# Mutating a minibinder against a GyrI-like domain

The target is a GyrI-like small molecule binding domain-containing protein from the Parcubacteria group.

Target sequence: MAREKVEIFHEHFTYTDEKENARYGVQQQYNKWMEDNGGKINVIDRQFHSSPGNVDITLYYSKKESEKTKKRDK

Starting binder, a 79-residue minibinder: SNANPYNDPELQAFVFEQFVEHIELLDKRLSAIAGEKDKKILKSLRAKFQKAIKNKDQKLLRKVIRLLQKQIKKVEAAQ

Folding the sequences together gives this model.
């Protein structure tokens, strides 16, 4: 049975330098993480939460079994 | 445009909604402290906001947030 794993992405979108906001946006964080990991995982659920000036995304996932052995297979 | 194959429309909509809500709070705050000399810039920022909503432009919404924050600080410092 695949184990559930959690990844959390967070953004404070209050006043900051424009360049810093663009690099650390929660959409950008999620997209980058999914570029690196999305082919290796099954998405179980996503939960979105907000408070004043803040957005959080919690990703629940499991790793694909075949991906665990990919680097060690000959 | 959607350059990332893992883009999630639900995430995009949620973040968009949060930025819209925050802009509305900042607009209310700026409107409360703005004088006659500030009406032109406030109108300009509202036009950018409307354009961002129409085009579903999340990057422009983020820019509007920053511009509103800067203008609020500018008006507060002048009082």
């Amino acid at each position: 049975m695949a184990r559930e794993k959690v990844e959390i992405f967070h953004e404070h979108f209050t006043y900051t330098d424009e360049k810093e906001n663009a690099r650390y946006g929660v959409q950008q964080q999620y997209n980058k993480w999914m570029e690196d990991n999305g082919g290796k995982i099954n998405v179980i659920d996503r939960q979105f939460h907000s408070s004043p000036g803040n957005v959080d995304i919690t990703l629940y996932y499991s790793k694909k079994e075949s991906e665990k052995t990919k680097k060690r297979d000959k | 445009s959607n350059a990332n194959p893992y883009n999630d429309p639900e995430l995009q909509a949620f973040v968009f909604e949060q930025f819209v809500e925050h802009i509305e709070l900042l607009d209310k705050r700026l409107s409360a402290i703005a004088g006659e000399k500030d009406k032109k810039i406030l109108k300009s920022l509202r036009a950018k906001f409307q354009k961002a909503i129409k085009n579903k432009d999340q990057k422009l919404l983020r820019k509007v947030i920053r511009l509103l924050q800067k203008q609020i600080k500018k008006v507060e410092a002048a009082q």

The site spans a target helix bearing Gln27, Tyr30 and Glu35, strands bearing Glu11, Arg46, Phe48 and Val55, and loops that include Phe13 and Tyr15. The binder meets it with its N-terminal loop and its first and third helices.

All structures and binding effects here are computed, not measured. Each mutant is built on and compared with the template, the best design so far. Mutations are always in the binder.

## Leu11 to Tyr

Changing Leu11 to Tyr leaves predicted affinity about the same. In the first helix, leucine nestles among target Gln27, Tyr30, Phe48 and Ile57. Tyrosine keeps Tyr30 and Ile57 but trades the others for Arg46, so this largely hydrophobic patch seems to accept a ring without rewarding it. The template keeps leucine.

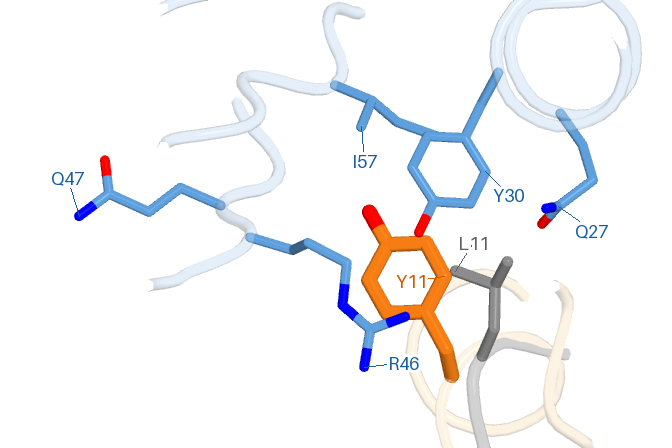
Leu11 to Tyr near target Tyr30, Arg46 and Ile57, with the old binder laid onto the new pose, the old side chain gray, the new one orange and target residues blue. Only one of the repeated predictions is pictured each time, with dashes for its possible hydrogen bonds; only those that persist from model to model count as bonds in the text.

## Val15 to Thr, Gln18 to Met

Val15 to Thr with Gln18 to Met is likely a setback. In the template's first helix, Val15 grazes target Val26 and Val55, while Gln18 touches Phe13 and Val55 and hydrogen-bonds to Ser50. Methionine cannot make that bond, but the mutant has no reliable placement, leaving the cause uncertain. Neither mutation is kept.

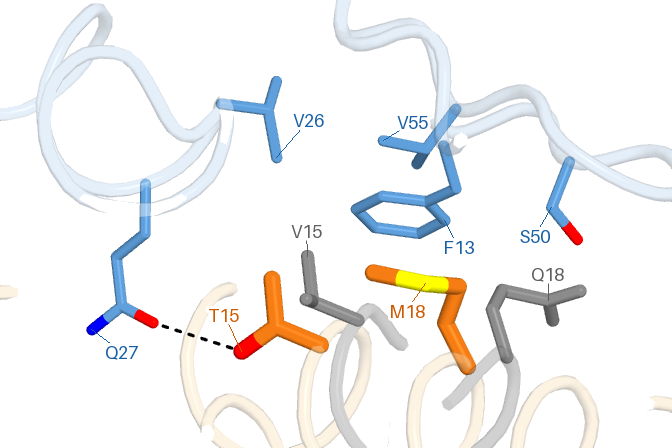
Gln18 to Met and Val15 to Thr, with target Phe13, Val26, Ser50 and Val55.

## Asn4 to Thr, Leu11 to Asn

In the modelled complex, Asn4 to Thr with Leu11 to Asn reduces affinity. The loop residue Asn4 had hydrogen-bonded to target Glu35. A polar asparagine at position 11 plausibly suits the hydrophobic patch poorly, though the pose is too uncertain to show this. The template stands.

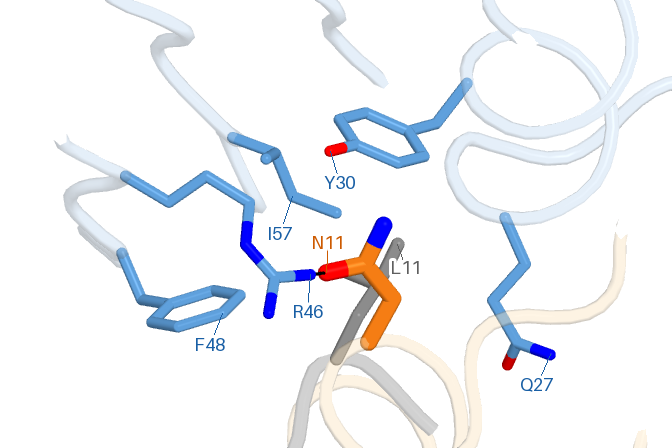
Leu11 to Asn, with target Tyr30, Phe48 and Ile57.

## Asp8 to Pro, Arg66 to Gln

Against the template, Asp8 to Pro with Arg66 to Gln is predicted to be weaker. Proline cannot replace the salt bridge from loop residue Asp8 to target Arg46, and glutamine removes a third-helix positive charge beside target Glu18. Either could matter, as no dependable pose emerges. Both are dropped.

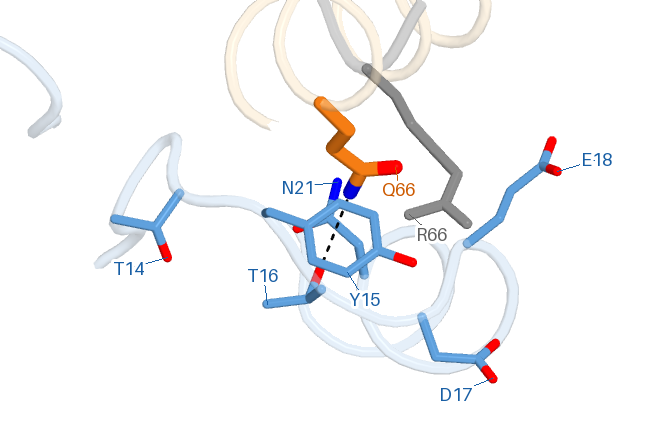
Arg66 to Gln, with target Asp17, Glu18 and Asn21.

## Phe19 to Tyr

Phe19 to Tyr has a strongly favorable computed effect on binding. The first-helix ring still rests against target Phe13, and now also touches and hydrogen-bonds to Glu11. The added hydroxyl probably explains the gain, reaching a polar partner while preserving the aromatic contact. This mutant becomes the template.

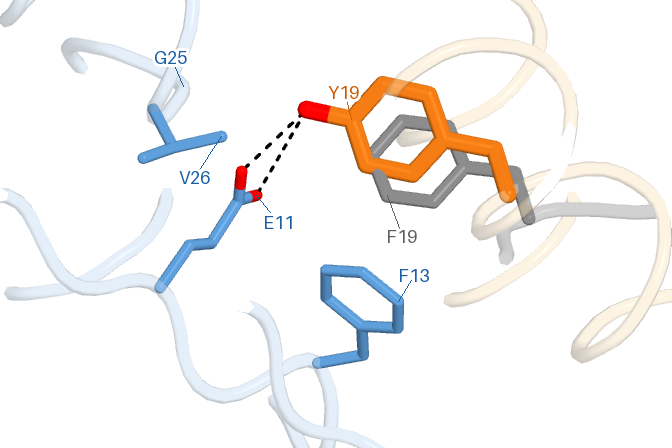
Phe19 to Tyr, with target Glu11 and Phe13.

## Gln58 to Thr, Ile65 to Val

With Gln58 to Thr and Ile65 to Val, predicted binding deteriorates. Both side chains get shorter. Thr58 loses glutamine's contact with target Gln27 and hydrogen bond to Gln28, while Val65, in the third helix, keeps target Phe13 but no longer reaches Tyr15. Either loss may contribute, and the template is unchanged.

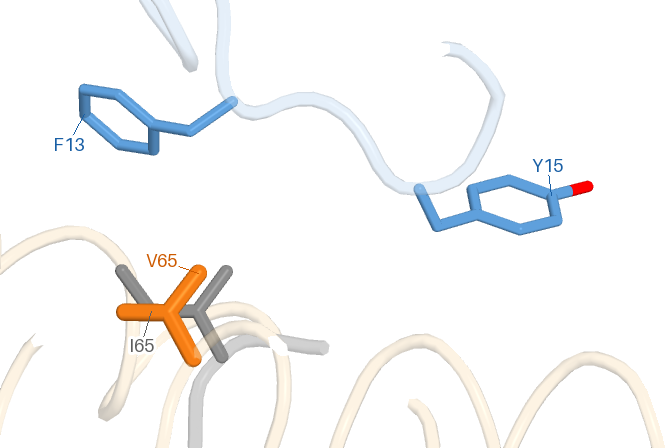
Ile65 to Val, with target Phe13 and Tyr15.

## Arg62 to Met

Replacing Arg62 with Met sharply lowers predicted affinity. From the third helix, arginine forms a salt bridge with target Glu11 and hydrogen-bonds to the backbone of Asn21 and Ala22. Methionine only brushes Glu11 and Asn21, suggesting that a long side chain needs charge and hydrogen-bond donors here. Arginine stays.

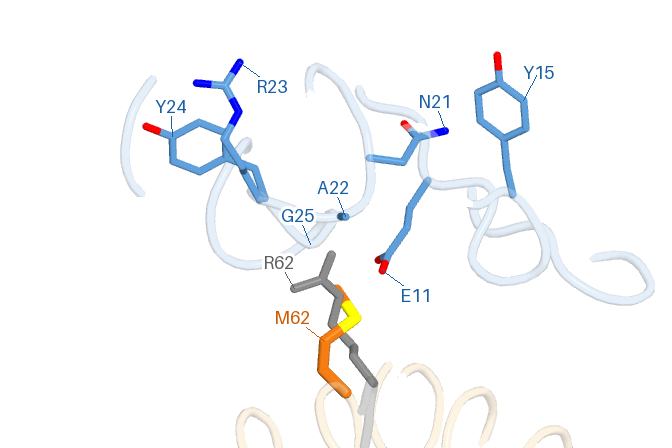
Arg62 to Met, with target Glu11, Asn21 and Ala22.

## Asn7 to Asp, Arg62 to Phe

Asn7 to Asp with Arg62 to Phe is likely a step backward. Asp7, in the loop, gains a hydrogen bond to target Asn31. Phe62 lies against target Glu11, Tyr24 and Gly25 but, like methionine, lacks arginine's polar bonds, which is the probable cost. The pair is set aside.

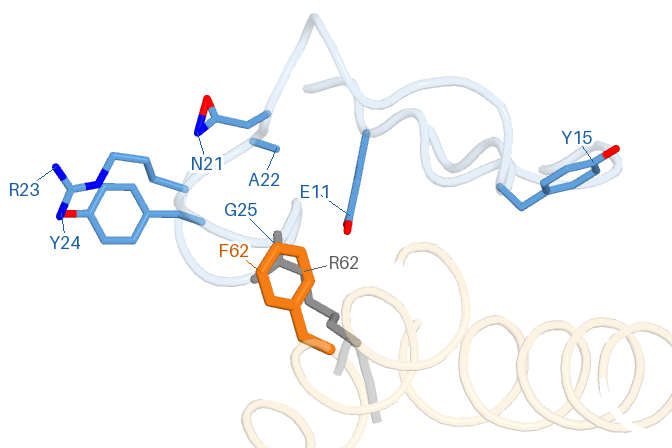
Arg62 to Phe, with target Glu11, Tyr24 and Gly25.

## Leu11 to Arg, Gln12 to Trp

For the modelled complex, Leu11 to Arg with Gln12 to Trp greatly reduces affinity. The pair brings a charge to the hydrophobic patch and a bulky ring to the next position, where the backbone had hydrogen-bonded to target Gln27. Either might disrupt the fit, but the mutant cannot be placed with confidence. It is discarded.

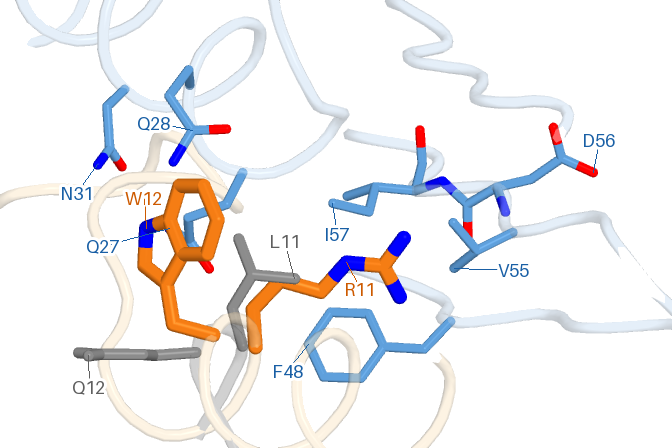
Leu11 to Arg and Gln12 to Trp near target Gln27, Phe48 and Ile57, with the mutant laid onto the earlier design's pose.

## Asn7 to Gln, Phe14 to Ala

Compared with the template, Asn7 to Gln with Phe14 to Ala is expected to bind more weakly. Gln7 loses asparagine's faint contacts. In the first helix, Phe14 covers target Phe48, His49 and Val55, whereas alanine reaches only Phe48. That lost coverage is the likelier cause, and neither mutation is retained.

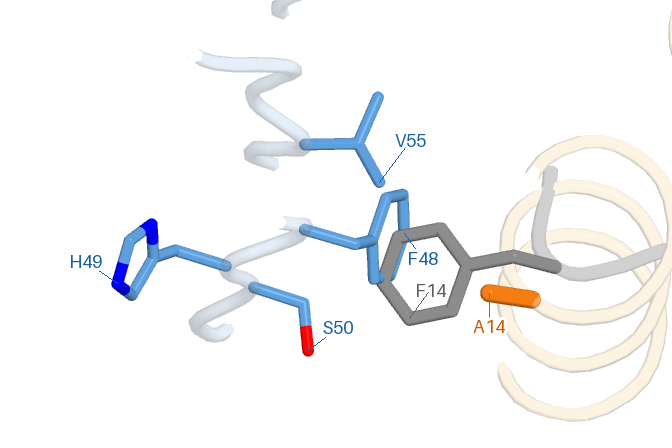
Phe14 to Ala, with target Phe48, His49 and Val55.

## Gln12 to Asp, Gln18 to Ala

The computed effect of Gln12 to Asp with Gln18 to Ala is favorable. Both residues actually lose contacts: Asp12 just skims target Gln27, and Ala18 keeps only Val55. Elsewhere, binder Phe14 gains target Ser50, and binder His22 hydrogen-bonds to the backbone of target Gly53. A small residue at 18 may let the helix settle, though the two mutations cannot be separated. Both enter the template.

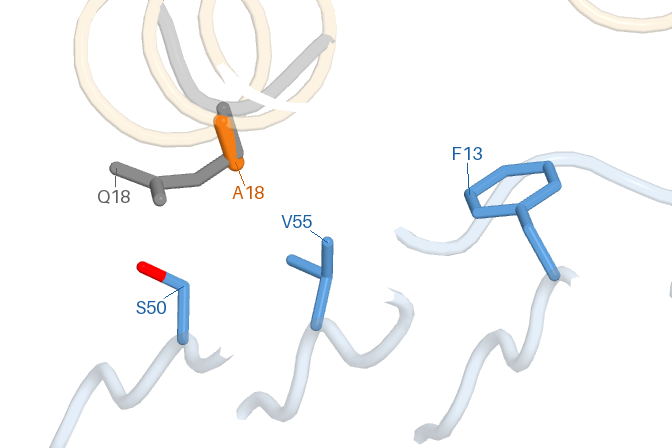
Gln18 to Ala, with target Phe13, Ser50 and Val55.

## Asp12 to Asn, Ile41 to Thr

With Asp12 to Asn and Ile41 to Thr, predicted binding is essentially unchanged. Asn12 skims target Gln27 as aspartate did, and position 41, in the second helix, has no lasting target contact in either form. The charge at 12 therefore seems dispensable. The template stays as it is.

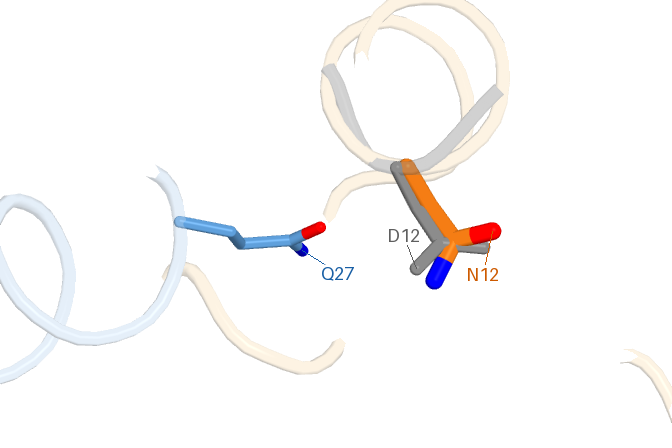
Asp12 to Asn, with target Gln27.

## Asn7 to Gln, Ala18 to Thr

Combining Asn7 to Gln with Ala18 to Thr lowers predicted affinity. Gln7 loses the hydrogen bond that asparagine makes to target Gln27 in this template. Thr18 adds contact with target Phe13, but binder His22 loses its hold on target Gly53. This fits a preference for a small residue at 18, although position 7 could also be responsible. Both are dropped.

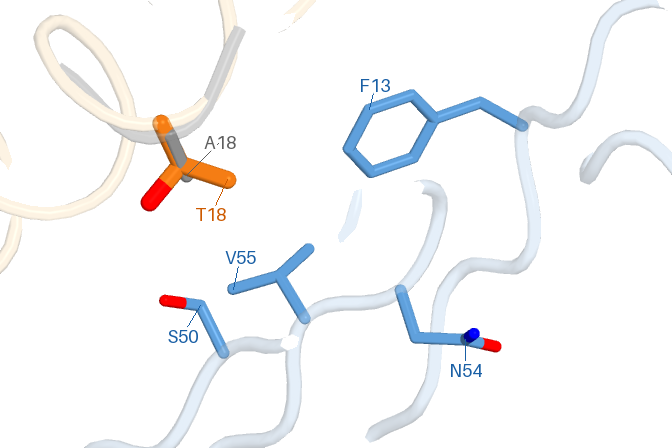
Ala18 to Thr, with target Phe13 and Val55.

## His22 to Gln, Gln58 to Asn

His22 to Gln with Gln58 to Asn is likely an improvement. In the first helix, Gln22 keeps histidine's contact with target Phe13 and backbone bond to Gly53, adding contact with Val55 and a backbone bond to Ser51. Asn58 gives up a hydrogen bond to target Gln27, while binder Asp12 gains one. A flexible amide plausibly suits the loop's exposed backbone, though it is not tested alone. This pair joins the template.

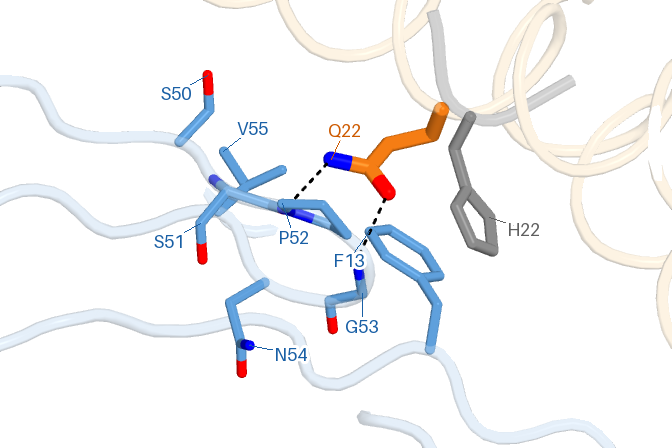
His22 to Gln, with target Phe13, Ser51, Gly53 and Val55.

## Asn2 to Pro

In the modelled complex, Asn2 to Pro is about neutral for affinity. Neither residue holds a consistent target contact from this spot near the N-terminus. Binder Arg29 and Glu76 lose interactions with target Tyr15, at no apparent cost. The template keeps asparagine.

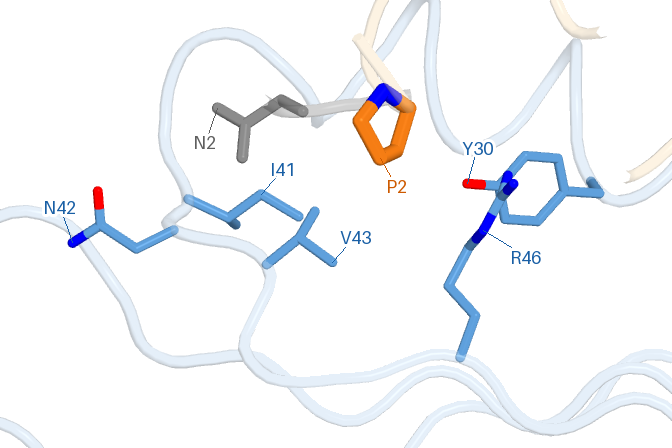
Asn2 to Pro, with target Tyr30, Ile41 and Arg46.

## Tyr6 to Leu, Asp8 to Gln

Relative to the template, Tyr6 to Leu with Asp8 to Gln is predicted to be weaker. The loop loses Tyr6's hydrogen bond to target Glu35 and Asp8's salt bridge to Arg46. Leu6 instead touches target Met34 and bonds through its backbone to Arg46, while Gln8 bonds to Gln27 and Asn31. These replacements apparently fall short, and the template stands.

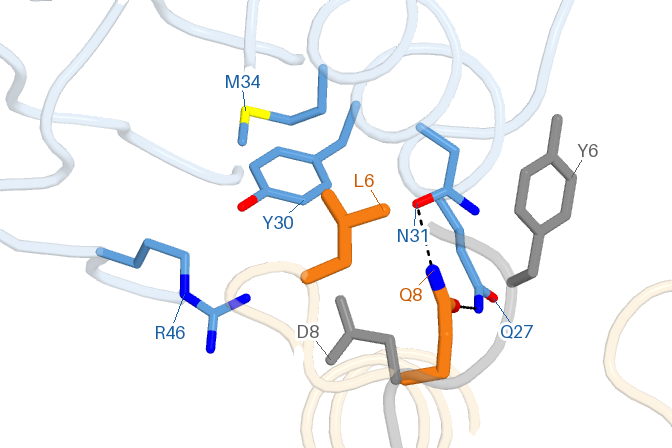
Tyr6 to Leu and Asp8 to Gln near target Gln27, Asn31, Met34 and Arg46, with the old binder laid onto the new pose.

## Glu10 to Lys, Asn58 to Gly

The computed effect of Glu10 to Lys with Asn58 to Gly is strongly unfavorable. Glu10, in the first helix, pairs with target Arg46 and leans on Phe48. Lysine breaks the salt bridge and brings a like charge near the arginine, probably the main penalty. Gly58 loses only a faint contact but may also loosen the third helix. Neither is kept.

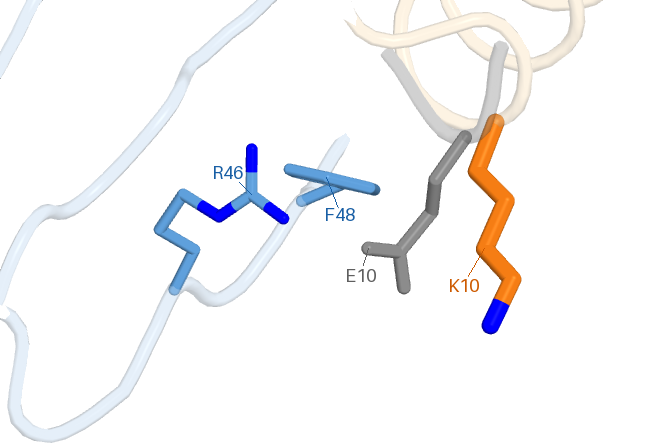
Glu10 to Lys, with target Arg46 and Phe48.

## Leu11 to Val, Gln22 to Trp

With Leu11 to Val and Gln22 to Trp, predicted binding deteriorates sharply. Valine stays in the hydrophobic patch but no longer reaches target Gln27. Tryptophan spreads over target Phe13, Tyr15, Pro52 and Gly53 while forfeiting both backbone hydrogen bonds. The broader contact seemingly cannot offset these losses, so the template is retained.

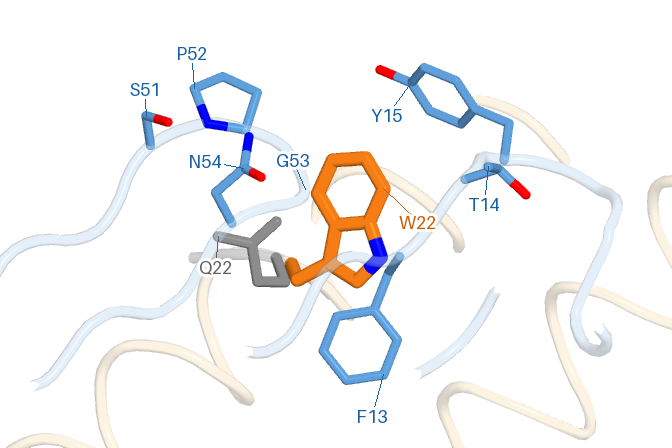
Gln22 to Trp, with target Phe13, Tyr15, Pro52 and Gly53.

## Val15 to Phe, Glu76 to Ile

Val15 to Phe with Glu76 to Ile greatly lowers predicted affinity. Phe15 extends valine's contact with target Gln27 to Val26, Val55 and Ile57, and third-helix Ile76 touches target Tyr15 as glutamate did. Binder Tyr19 loses its close contact with target Glu11. The ring may crowd the interface, but the contacts do not clearly explain so large a drop. Both are discarded.

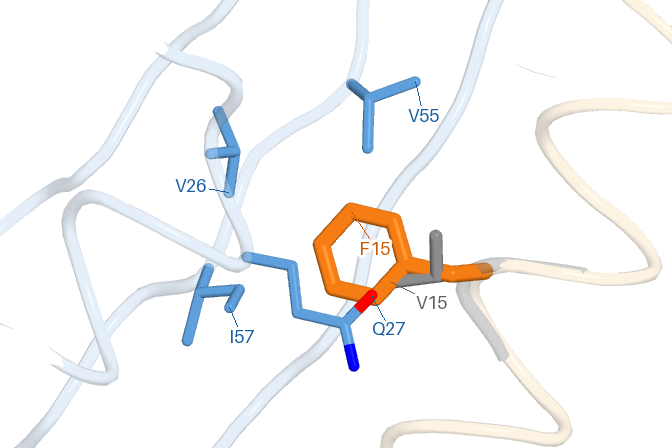
Val15 to Phe, with target Val26, Gln27, Val55 and Ile57.

## The resulting design and what the target favors

The best design carries Gln12 to Asp, Gln18 to Ala, Phe19 to Tyr, His22 to Gln and Gln58 to Asn. Its interface is modelled with confidence, and it is predicted to bind far better than the starting binder.

Final sequence: SNANPYNDPELDAFVFEAYVEQIELLDKRLSAIAGEKDKKILKSLRAKFQKAIKNKDNKLLRKVIRLLQKQIKKVEAAQ

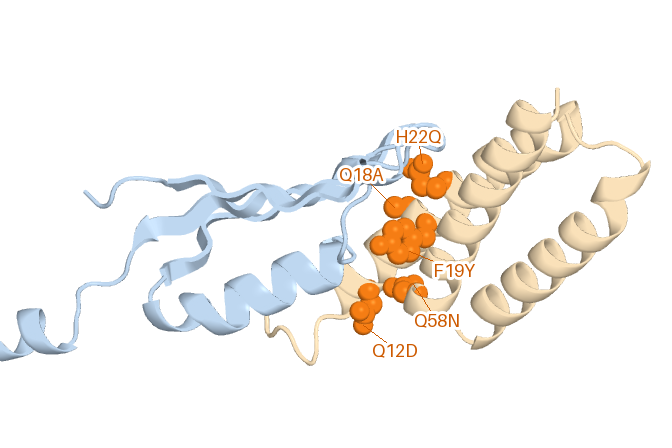
The whole final complex, with the target pale blue, the binder pale orange and side chains that differ from the start as orange spheres.

The clearest lessons come from single mutations: the predictions favor Tyr19 and Arg62 in the binder, both engaging target Glu11. Tyrosine combines a hydrogen bond with ring contact on target Phe13, while arginine supplies charge and a bond to the target's loop backbone.

Mostly from paired mutations, the predictions also favor a sizable hydrophobic residue at binder position 11 and an aromatic one at 14, covering the patch around target Phe48. They favor acids at 8 and 10 facing target Arg46, Tyr6 reaching target Glu35, a compact Val15 and Ala18, and Gln22 bonding to the backbone of target Ser51 and Gly53. Binder positions 2 and 41 appear tolerant.

The changes to avoid, by these predictions, are a nonpolar residue at 62, a positive charge at 10, asparagine or arginine at 11, and bulky rings at 15 or 22, where extra contact does not bring better computed binding.